# Mutational analysis of an antibody interface with a KTSC domain protein

The surface covered by the antibody Fv comprised a helix, neighbouring strands and several loops of a KTSC domain-containing protein from Flavobacteriaceae. It presented a mixture of charged, polar and aromatic side chains. All structures and effects on binding described here were computed, and none was measured experimentally.

Target sequence: MEKYSNKRGNSPITYFQIENNRIIVQFKEGKSYTYSHLKAGRHHVEQMKTLARTGSGLCAYITQNVRFKYD

Starting design: VH: QVQLVESGPALVKPTQTLTLTCSFSGFSLSDSGTGLSWIRQPPGKALEWLALINFNGDKQYSSSLKTRLTISKDTSKSQVVLTMTNMDPVDTATYYCAREDPIPGEDSIYFALWGRGTLVTVSS VL: QPVLTQPPSASGTPGQRVTISCSGSSSNIGSFDVSWYQQVPGTAPKLLIYGNSNRPSGVPDRFSGSKSATSASLAISGLQSEDEADYYCAALDFSVGIEVVFGGGTKLTVL

In silico complex, binder last:
Amino acid sequence: MEKYSNKRGNSPITYFQIENNRIIVQFKEGKSYTYSHLKAGRHHVEQMKTLARTGSGLCAYITQNVRFKYD
Amino acid sequence: QVQLVESGPALVKPTQTLTLTCSFSGFSLSDSGTGLSWIRQPPGKALEWLALINFNGDKQYSSSLKTRLTISKDTSKSQVVLTMTNMDPVDTATYYCAREDPIPGEDSIYFALWGRGTLVTVSS
Amino acid sequence: QPVLTQPPSASGTPGQRVTISCSGSSSNIGSFDVSWYQQVPGTAPKLLIYGNSNRPSGVPDRFSGSKSATSASLAISGLQSEDEADYYCAALDFSVGIEVVFGGGTKLTVL
């Protein structure tokens, strides 16, 4: 897993893992959610990959757009 | 004028299905980040979140009640409907609808607007 | 049980300062902002504080909120008889599907 930069300093996201058809997002204390093209949609998953690599805005994106669309 | 009004039966028998309607006015569920939640409160007890339907039609249910709940919206009528199956006396509560709003630039939310609630009694 | 822990009751006399605690964990208050709701008996909850410390329009400035680590606090200064109500904290929690969790509520008695 790659470390989330957390550029704003207030995100509970700690790590992420990008795979071809999904992203795995890890929160504090090791809780993880998987967002797949199938469940969350390709558009959302690809945007989440961009935000994960940027290190800013990923948690807000999840809460507003895919809050319930995890595997 | 921004308003939420709950409606539905005051009395339901055990095993019956409850249908509650939240009628809203003065805003649209198409606003980015907004949603409507159902929250209940048994007499003398704490608030319990039940379900959410978001501006984009996404739905979430309380993990403990997921198999009993269905939420939907009808934007043409400005209504959100909650259905809860297999009612039991422990489900006696006041049921509220509330508008869930995001905090701008943050990953958190709050309930800015509440309906006055509707009491549902489950009794033979 | 409620995921967030509040004292079941609190009391004070008019003019006093009272505080109501809300204890959570890293997955809720430690990660997400806290909101507070006032519920006068027989009425719907009303938003009192959002974003840990922000007051919406119409809420007196004698109500204040704060957060430290995994705990939040609501303070009421200059206590008045109309403050007699139930008070609830709330936050998101990422351990339960990013759901809303409430505190068990605190009944505040003024006298």

Binder residues are labelled HC (heavy chain) or LC (light chain) and numbered sequentially along each chain; residues without either label belong to the target. Each candidate was made from the best design so far, termed the template.

## 1. HC E100A

The predicted consequence of HC E100A was weakened binding. In CDR-H3, HC Glu100 had formed a salt bridge with Arg67 in a target loop. Alanine could not be placed reliably, but the loss of a negative partner for the arginine offered a likely explanation. The starting design remained the template.

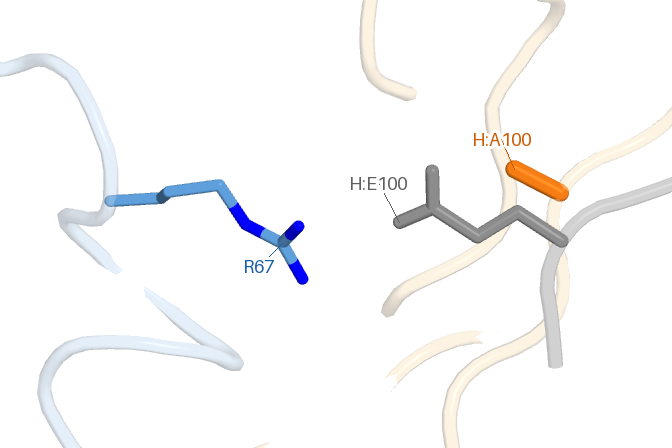
HC E100A beside target Arg67, with the old side chain in gray, the new one in orange and target residues in blue. Only one of the repeated predictions is pictured each time, with dashes for its possible hydrogen bonds; a bond that most other predictions lack is treated as absent in the text.

## 2. LC G97S

With LC G97S in the binder, modelled binding worsened, and glycine was kept. The backbone of LC Gly97, in CDR-L3, had hydrogen-bonded to Tyr33 on a target strand. The serine's position was uncertain. Because glycine adopts backbone conformations unfavourable to other residues, even this small addition may have disturbed the bond.

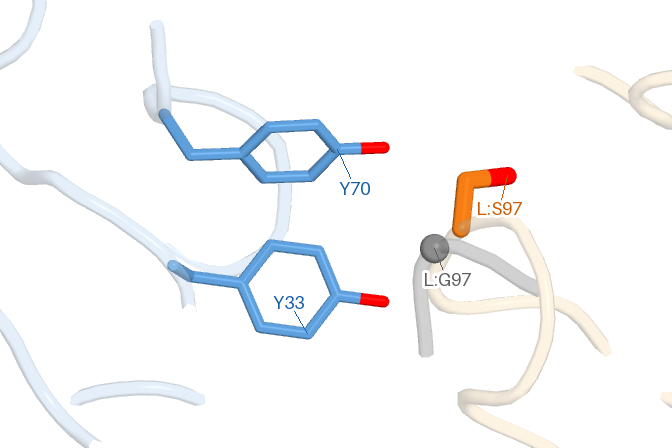
LC G97S laid onto the earlier design's pose, with target Tyr33 and Tyr70.

## 3. HC E100D

The HC E100D candidate, set against the template, was predicted to be a weaker binder and was discarded. Aspartate preserved the charge that had paired with Arg67 but was shorter by a methylene group, and no dependable pose emerged. Together with the alanine result, this suggested that the salt bridge required reach as well as charge.

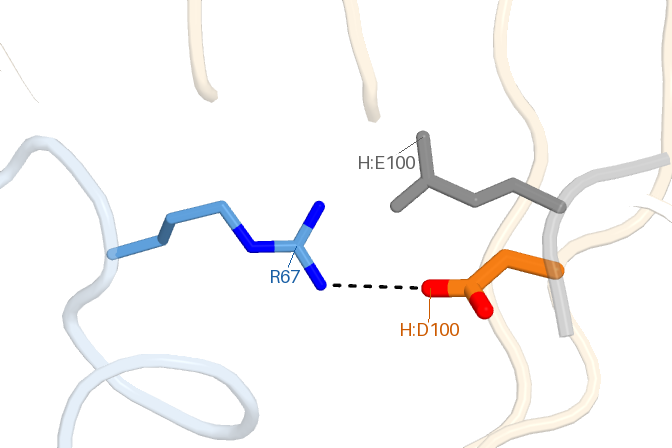
HC E100D with target Arg67.

## 4. HC D107V

The computed effect of HC D107V was preserved binding, at about the template's level. HC Asp107, in CDR-H3, had rested against Cys59 and Ala60 of the target helix, whereas valine retained only the Cys59 contact. The acidic group therefore appeared dispensable, although the mutation was not carried forward.

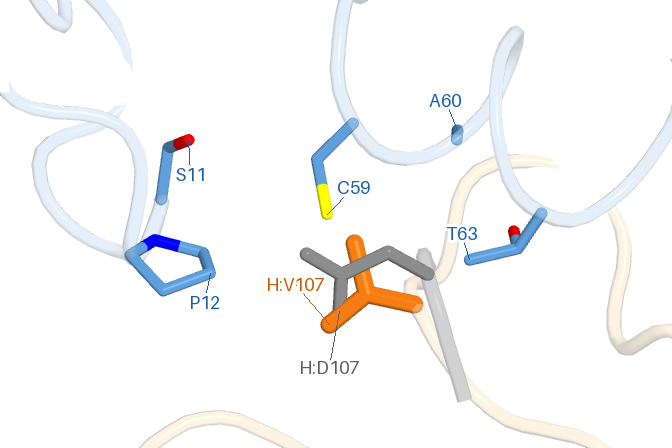
HC D107V with target Ser11, Pro12, Cys59, Ala60 and Thr63.

## 5. LC G30Y

The predicted verdict on LC G30Y was worsened binding, leaving the template unchanged. LC Gly30, in CDR-L1, had made a backbone hydrogen bond to Lys28. Tyrosine's contacts could not be established, but its ring may have crowded this close approach or reshaped the loop.

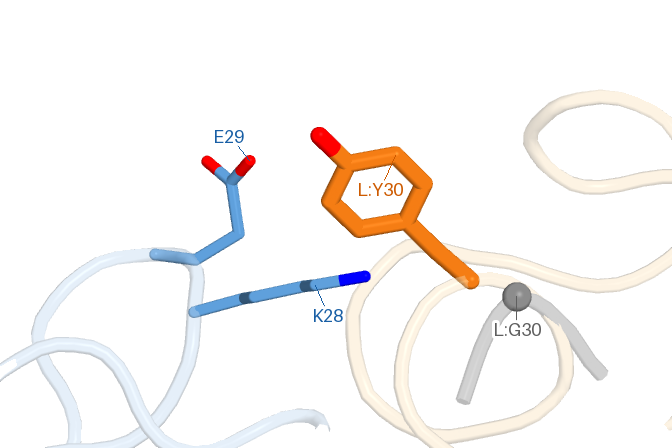
LC G30Y near target Lys28 and Glu29.

## 6. HC I109H

Compared with the template, the HC I109H candidate was a stronger predicted binder. HC Ile109, in CDR-H3, had only grazed Arg67. Histidine packed against Thr63 and hydrogen-bonded to its backbone, so the gain plausibly came from a polar ring engaging the helix as a hydrocarbon side chain could not. This candidate became the template.

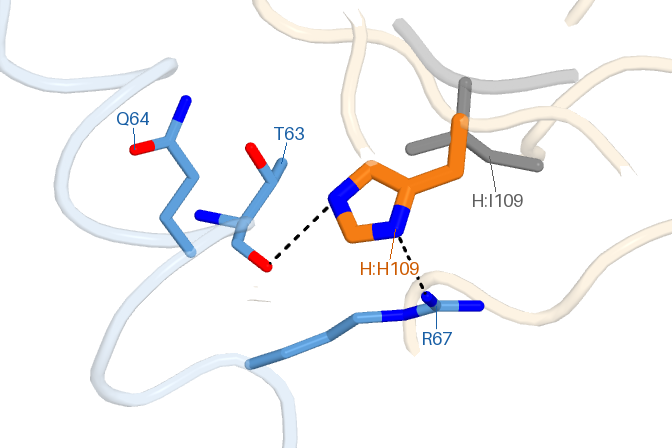
HC I109H with target Thr63, Gln64 and Arg67.

## 7. HC G105Y

HC G105Y resulted in weakened binding in the model and was not retained. HC Gly105, in CDR-H3, had made only marginal contact with Arg8, Ala60 and Gln64, and tyrosine found no well-defined placement. Such sparse contacts did not explain the loss, although the loop may have depended on glycine's flexibility.

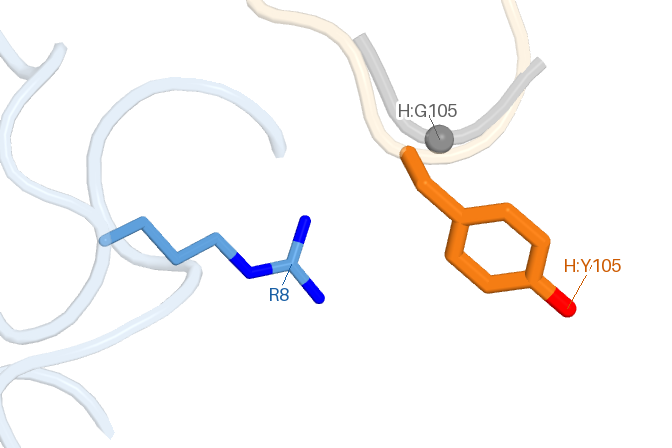
HC G105Y near target Arg8.

## 8. LC L92Q

With LC L92Q, predicted binding worsened greatly, and leucine stayed. LC Leu92, in CDR-L3, had lain against Thr63, whose methyl group offered a small nonpolar surface. The candidate's geometry was uncertain, but a polar amide was probably a poor substitute in this packing role.

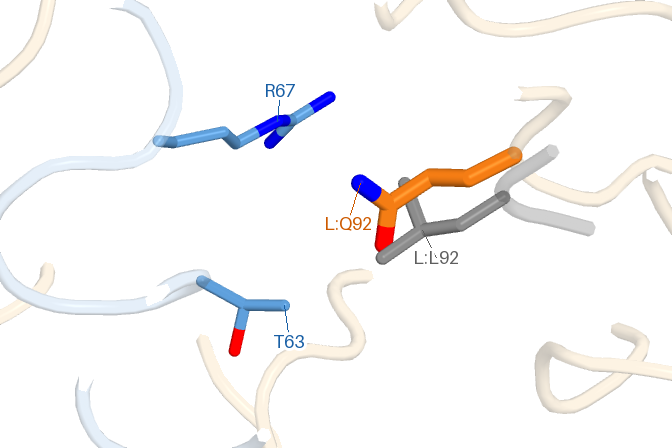
LC L92Q superimposed on the earlier design's pose, with target Thr63 and Arg67.

## 9. LC G30L

The LC G30L candidate was modelled as a far weaker binder than the template and was set aside. Whether the backbone hydrogen bond to Lys28 survived could not be determined. Since aromatic and aliphatic replacements had both fared poorly, the position seemed to need glycine's small size or conformational freedom.

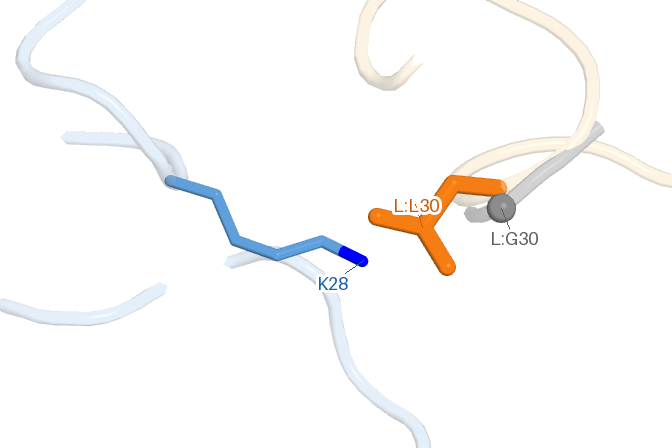
LC G30L laid onto the earlier design's pose, with target Lys28.

## 10. LC S26R

The expected consequence of LC S26R was greatly weakened binding, so serine was retained. LC Ser26, in CDR-L1, had hydrogen-bonded to Glu29. Arginine could in principle have paired with that carboxylate, yet no reliable arrangement was found. A short hydrogen-bonding residue apparently suited the site better than a long, oppositely charged one.

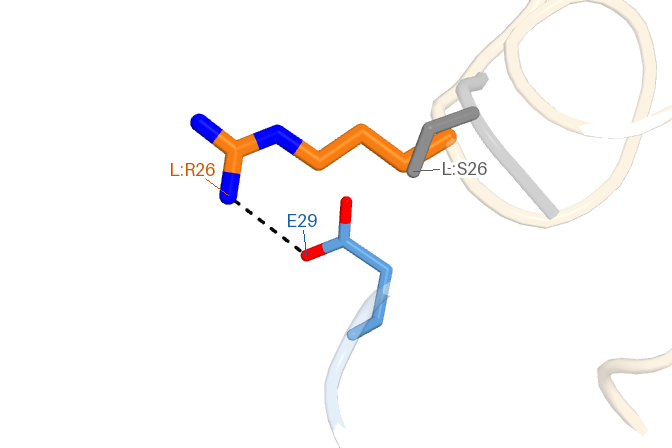
LC S26R beside target Glu29.

## 11. LC L92Y

The computed verdict on LC L92Y was much worse binding, and the template stood. Leucine had packed against Thr63, whereas tyrosine could not be positioned with confidence. Read alongside the glutamine result, this pointed to a preference for leucine's aliphatic shape over polar or bulkier groups.

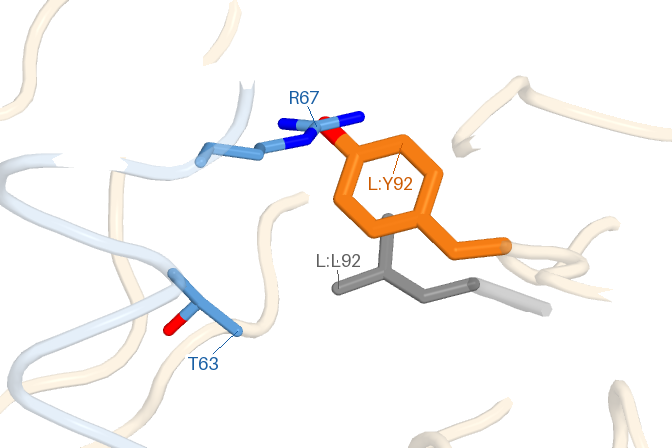
LC L92Y superimposed on the earlier design's pose, with target Thr63 and Arg67.

## 12. LC S31T

Set against the template, LC S31T gave a far weaker predicted binder and was dropped. LC Ser31, in CDR-L1, had sat against Pro12 in a target loop. Threonine kept the hydroxyl but added a branching methyl group, which may not have fitted there, although its contacts remained undefined.

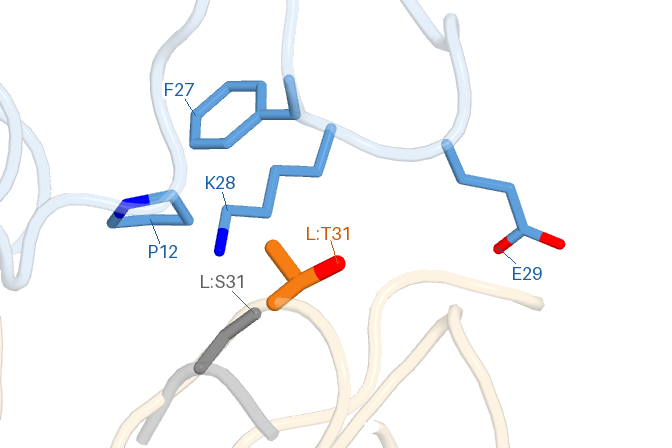
LC S31T with target Pro12, Phe27, Lys28 and Glu29.

## 13. HC D107P

The predicted consequence of HC D107P was greatly strengthened binding. Proline maintained aspartate's packing against Cys59 and Ala60 and added a backbone hydrogen bond to Thr63, although HC His109 ceased to pack against that residue. The proline ring may have held CDR-H3 in a conformation suited to the helix, which would explain why valine had brought no comparable gain. This candidate became the template.

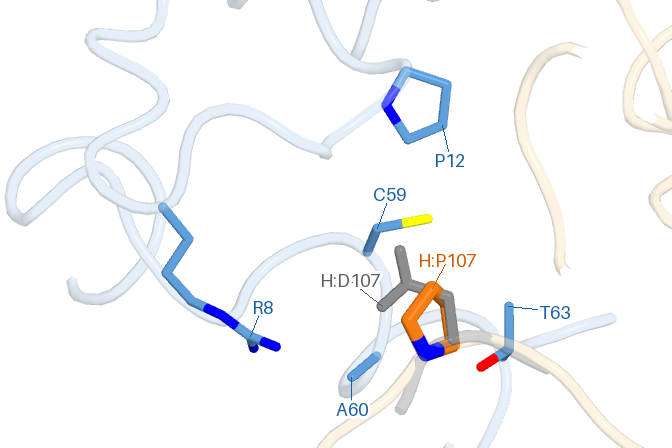
HC D107P with target Arg8, Pro12, Cys59, Ala60 and Thr63.

## 14. HC P107V

With HC P107V in the binder, computed binding worsened. Valine still contacted Cys59 and Ala60 but lacked the backbone hydrogen bond to Thr63. Elsewhere, the HC Ile103 backbone gained a hydrogen bond to Gln64, and HC His109 and LC Leu92 gained packing against Thr63. These additions evidently did not compensate, supporting a specific conformational role for proline, which was kept.

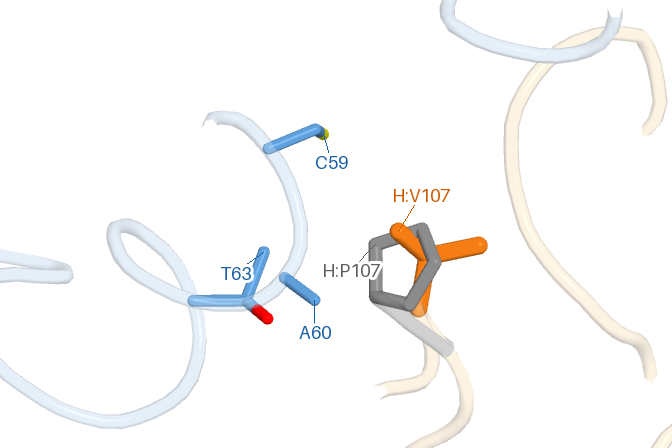
HC P107V with target Cys59, Ala60 and Thr63.

## 15. HC D58E

The HC D58E candidate was predicted to be a roughly equivalent binder and did not replace the template. HC Asp58, in CDR-H2, had both packed against Lys69 and formed a salt bridge with it. Glutamate kept only the packing, while LC Leu92 gained contact with Thr63. Either the salt bridge contributed little or its loss was offset.

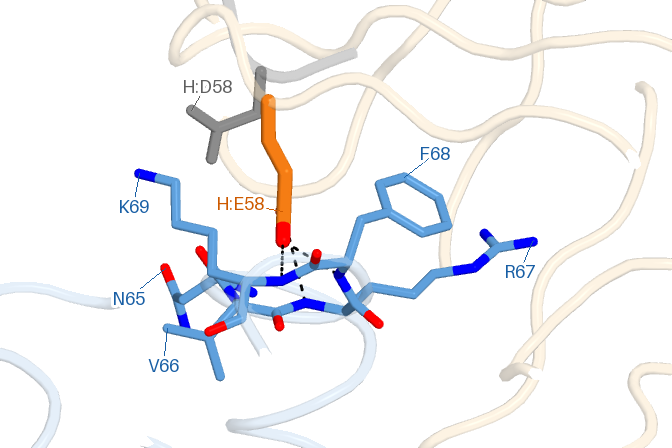
HC D58E with the target segment from Asn65 to Lys69.

## 16. LC S31Q

LC S31Q led to greatly weakened binding in the model and was rejected. In this template, LC Ser31 had touched Pro12 and hydrogen-bonded to Lys28; glutamine had no trustworthy placement. As both a branched and a longer polar residue had been unfavourable, limited space was a plausible common cause.

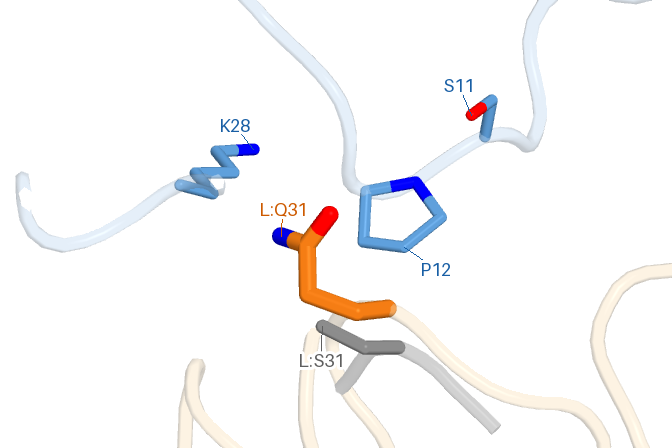
LC S31Q with target Ser11, Pro12 and Lys28.

## 17. LC I98L

The predicted verdict on LC I98L was improved binding. LC Ile98, in CDR-L3, had engaged Arg67 through packing and a backbone hydrogen bond. Leucine preserved both and also reached Thr63, against which HC His109 and LC Leu92 regained their packing. Moving the side-chain branch outward probably allowed a closer fit around the helix. The mutation was incorporated into the template.

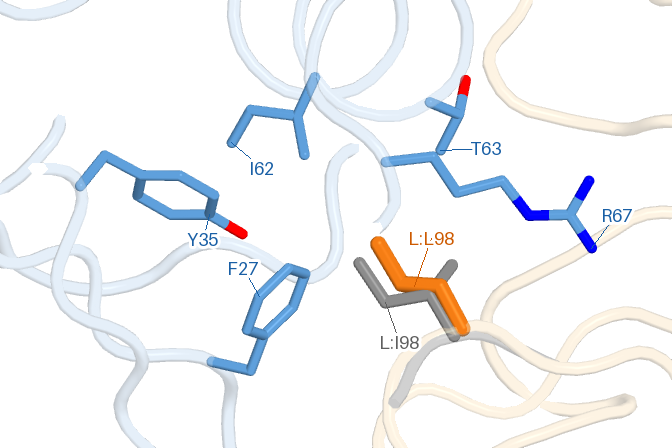
LC I98L with target Phe27, Tyr35, Ile62, Thr63 and Arg67.

## 18. HC L52M

Relative to the template, the HC L52M candidate was expected to bind about equally well and was not adopted. At this CDR-H2 position, leucine and methionine both lay against Phe68. The aromatic ring appeared to accept either of these similarly sized hydrophobic partners.

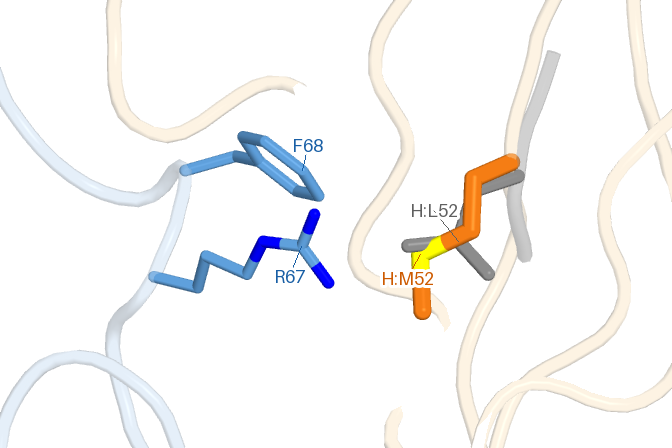
HC L52M with target Arg67 and Phe68.

## The resulting design and the target's preferences

The best design combined HC I109H, HC D107P and LC I98L. It was predicted to bind far better than the starting design, through a confidently modelled interface.

Final design: VH: QVQLVESGPALVKPTQTLTLTCSFSGFSLSDSGTGLSWIRQPPGKALEWLALINFNGDKQYSSSLKTRLTISKDTSKSQVVLTMTNMDPVDTATYYCAREDPIPGEPSHYFALWGRGTLVTVSS VL: QPVLTQPPSASGTPGQRVTISCSGSSSNIGSFDVSWYQQVPGTAPKLLIYGNSNRPSGVPDRFSGSKSATSASLAISGLQSEDEADYYCAALDFSVGLEVVFGGGTKLTVL

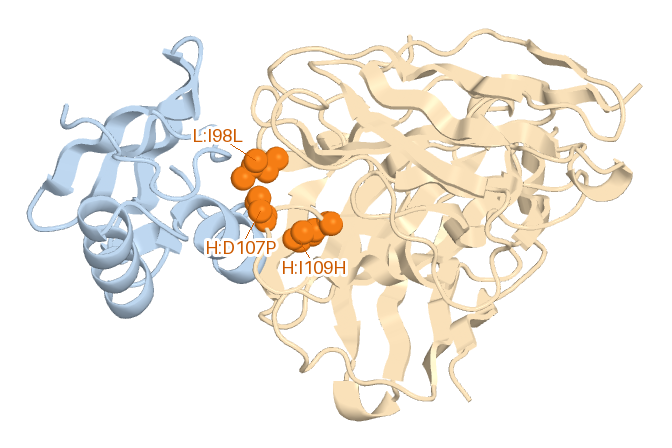
The whole final complex, with the target in pale blue, the binder in pale orange and side chains differing from the start as orange spheres.

The predictions favoured a close fit around the target helix, since every retained mutation added contact with Thr63. This region preferred a rigid proline at HC 107, a hydrogen-bonding histidine at HC 109 and aliphatic leucines at LC 92 and LC 98. Nearby Arg67, engaged by HC His109 and LC Leu98, favoured the charge and length of glutamate at HC 100. Phe68 accepted leucine or methionine at HC 52, and Lys69 accepted either acidic residue at HC 58.

Along the strands and adjoining loops, the predictions favoured small residues: serine at LC 26 and LC 31, and glycine at LC 30 and LC 97, where the backbone hydrogen-bonded to the target. LC Phe94 packed against Pro12, Phe27, Lys28 and Lys31, but its importance was untested. The changes to avoid, according to the predictions, were enlarging those small residues or HC Gly105, shortening or neutralising HC Glu100, and placing a polar or aromatic side chain at LC 92.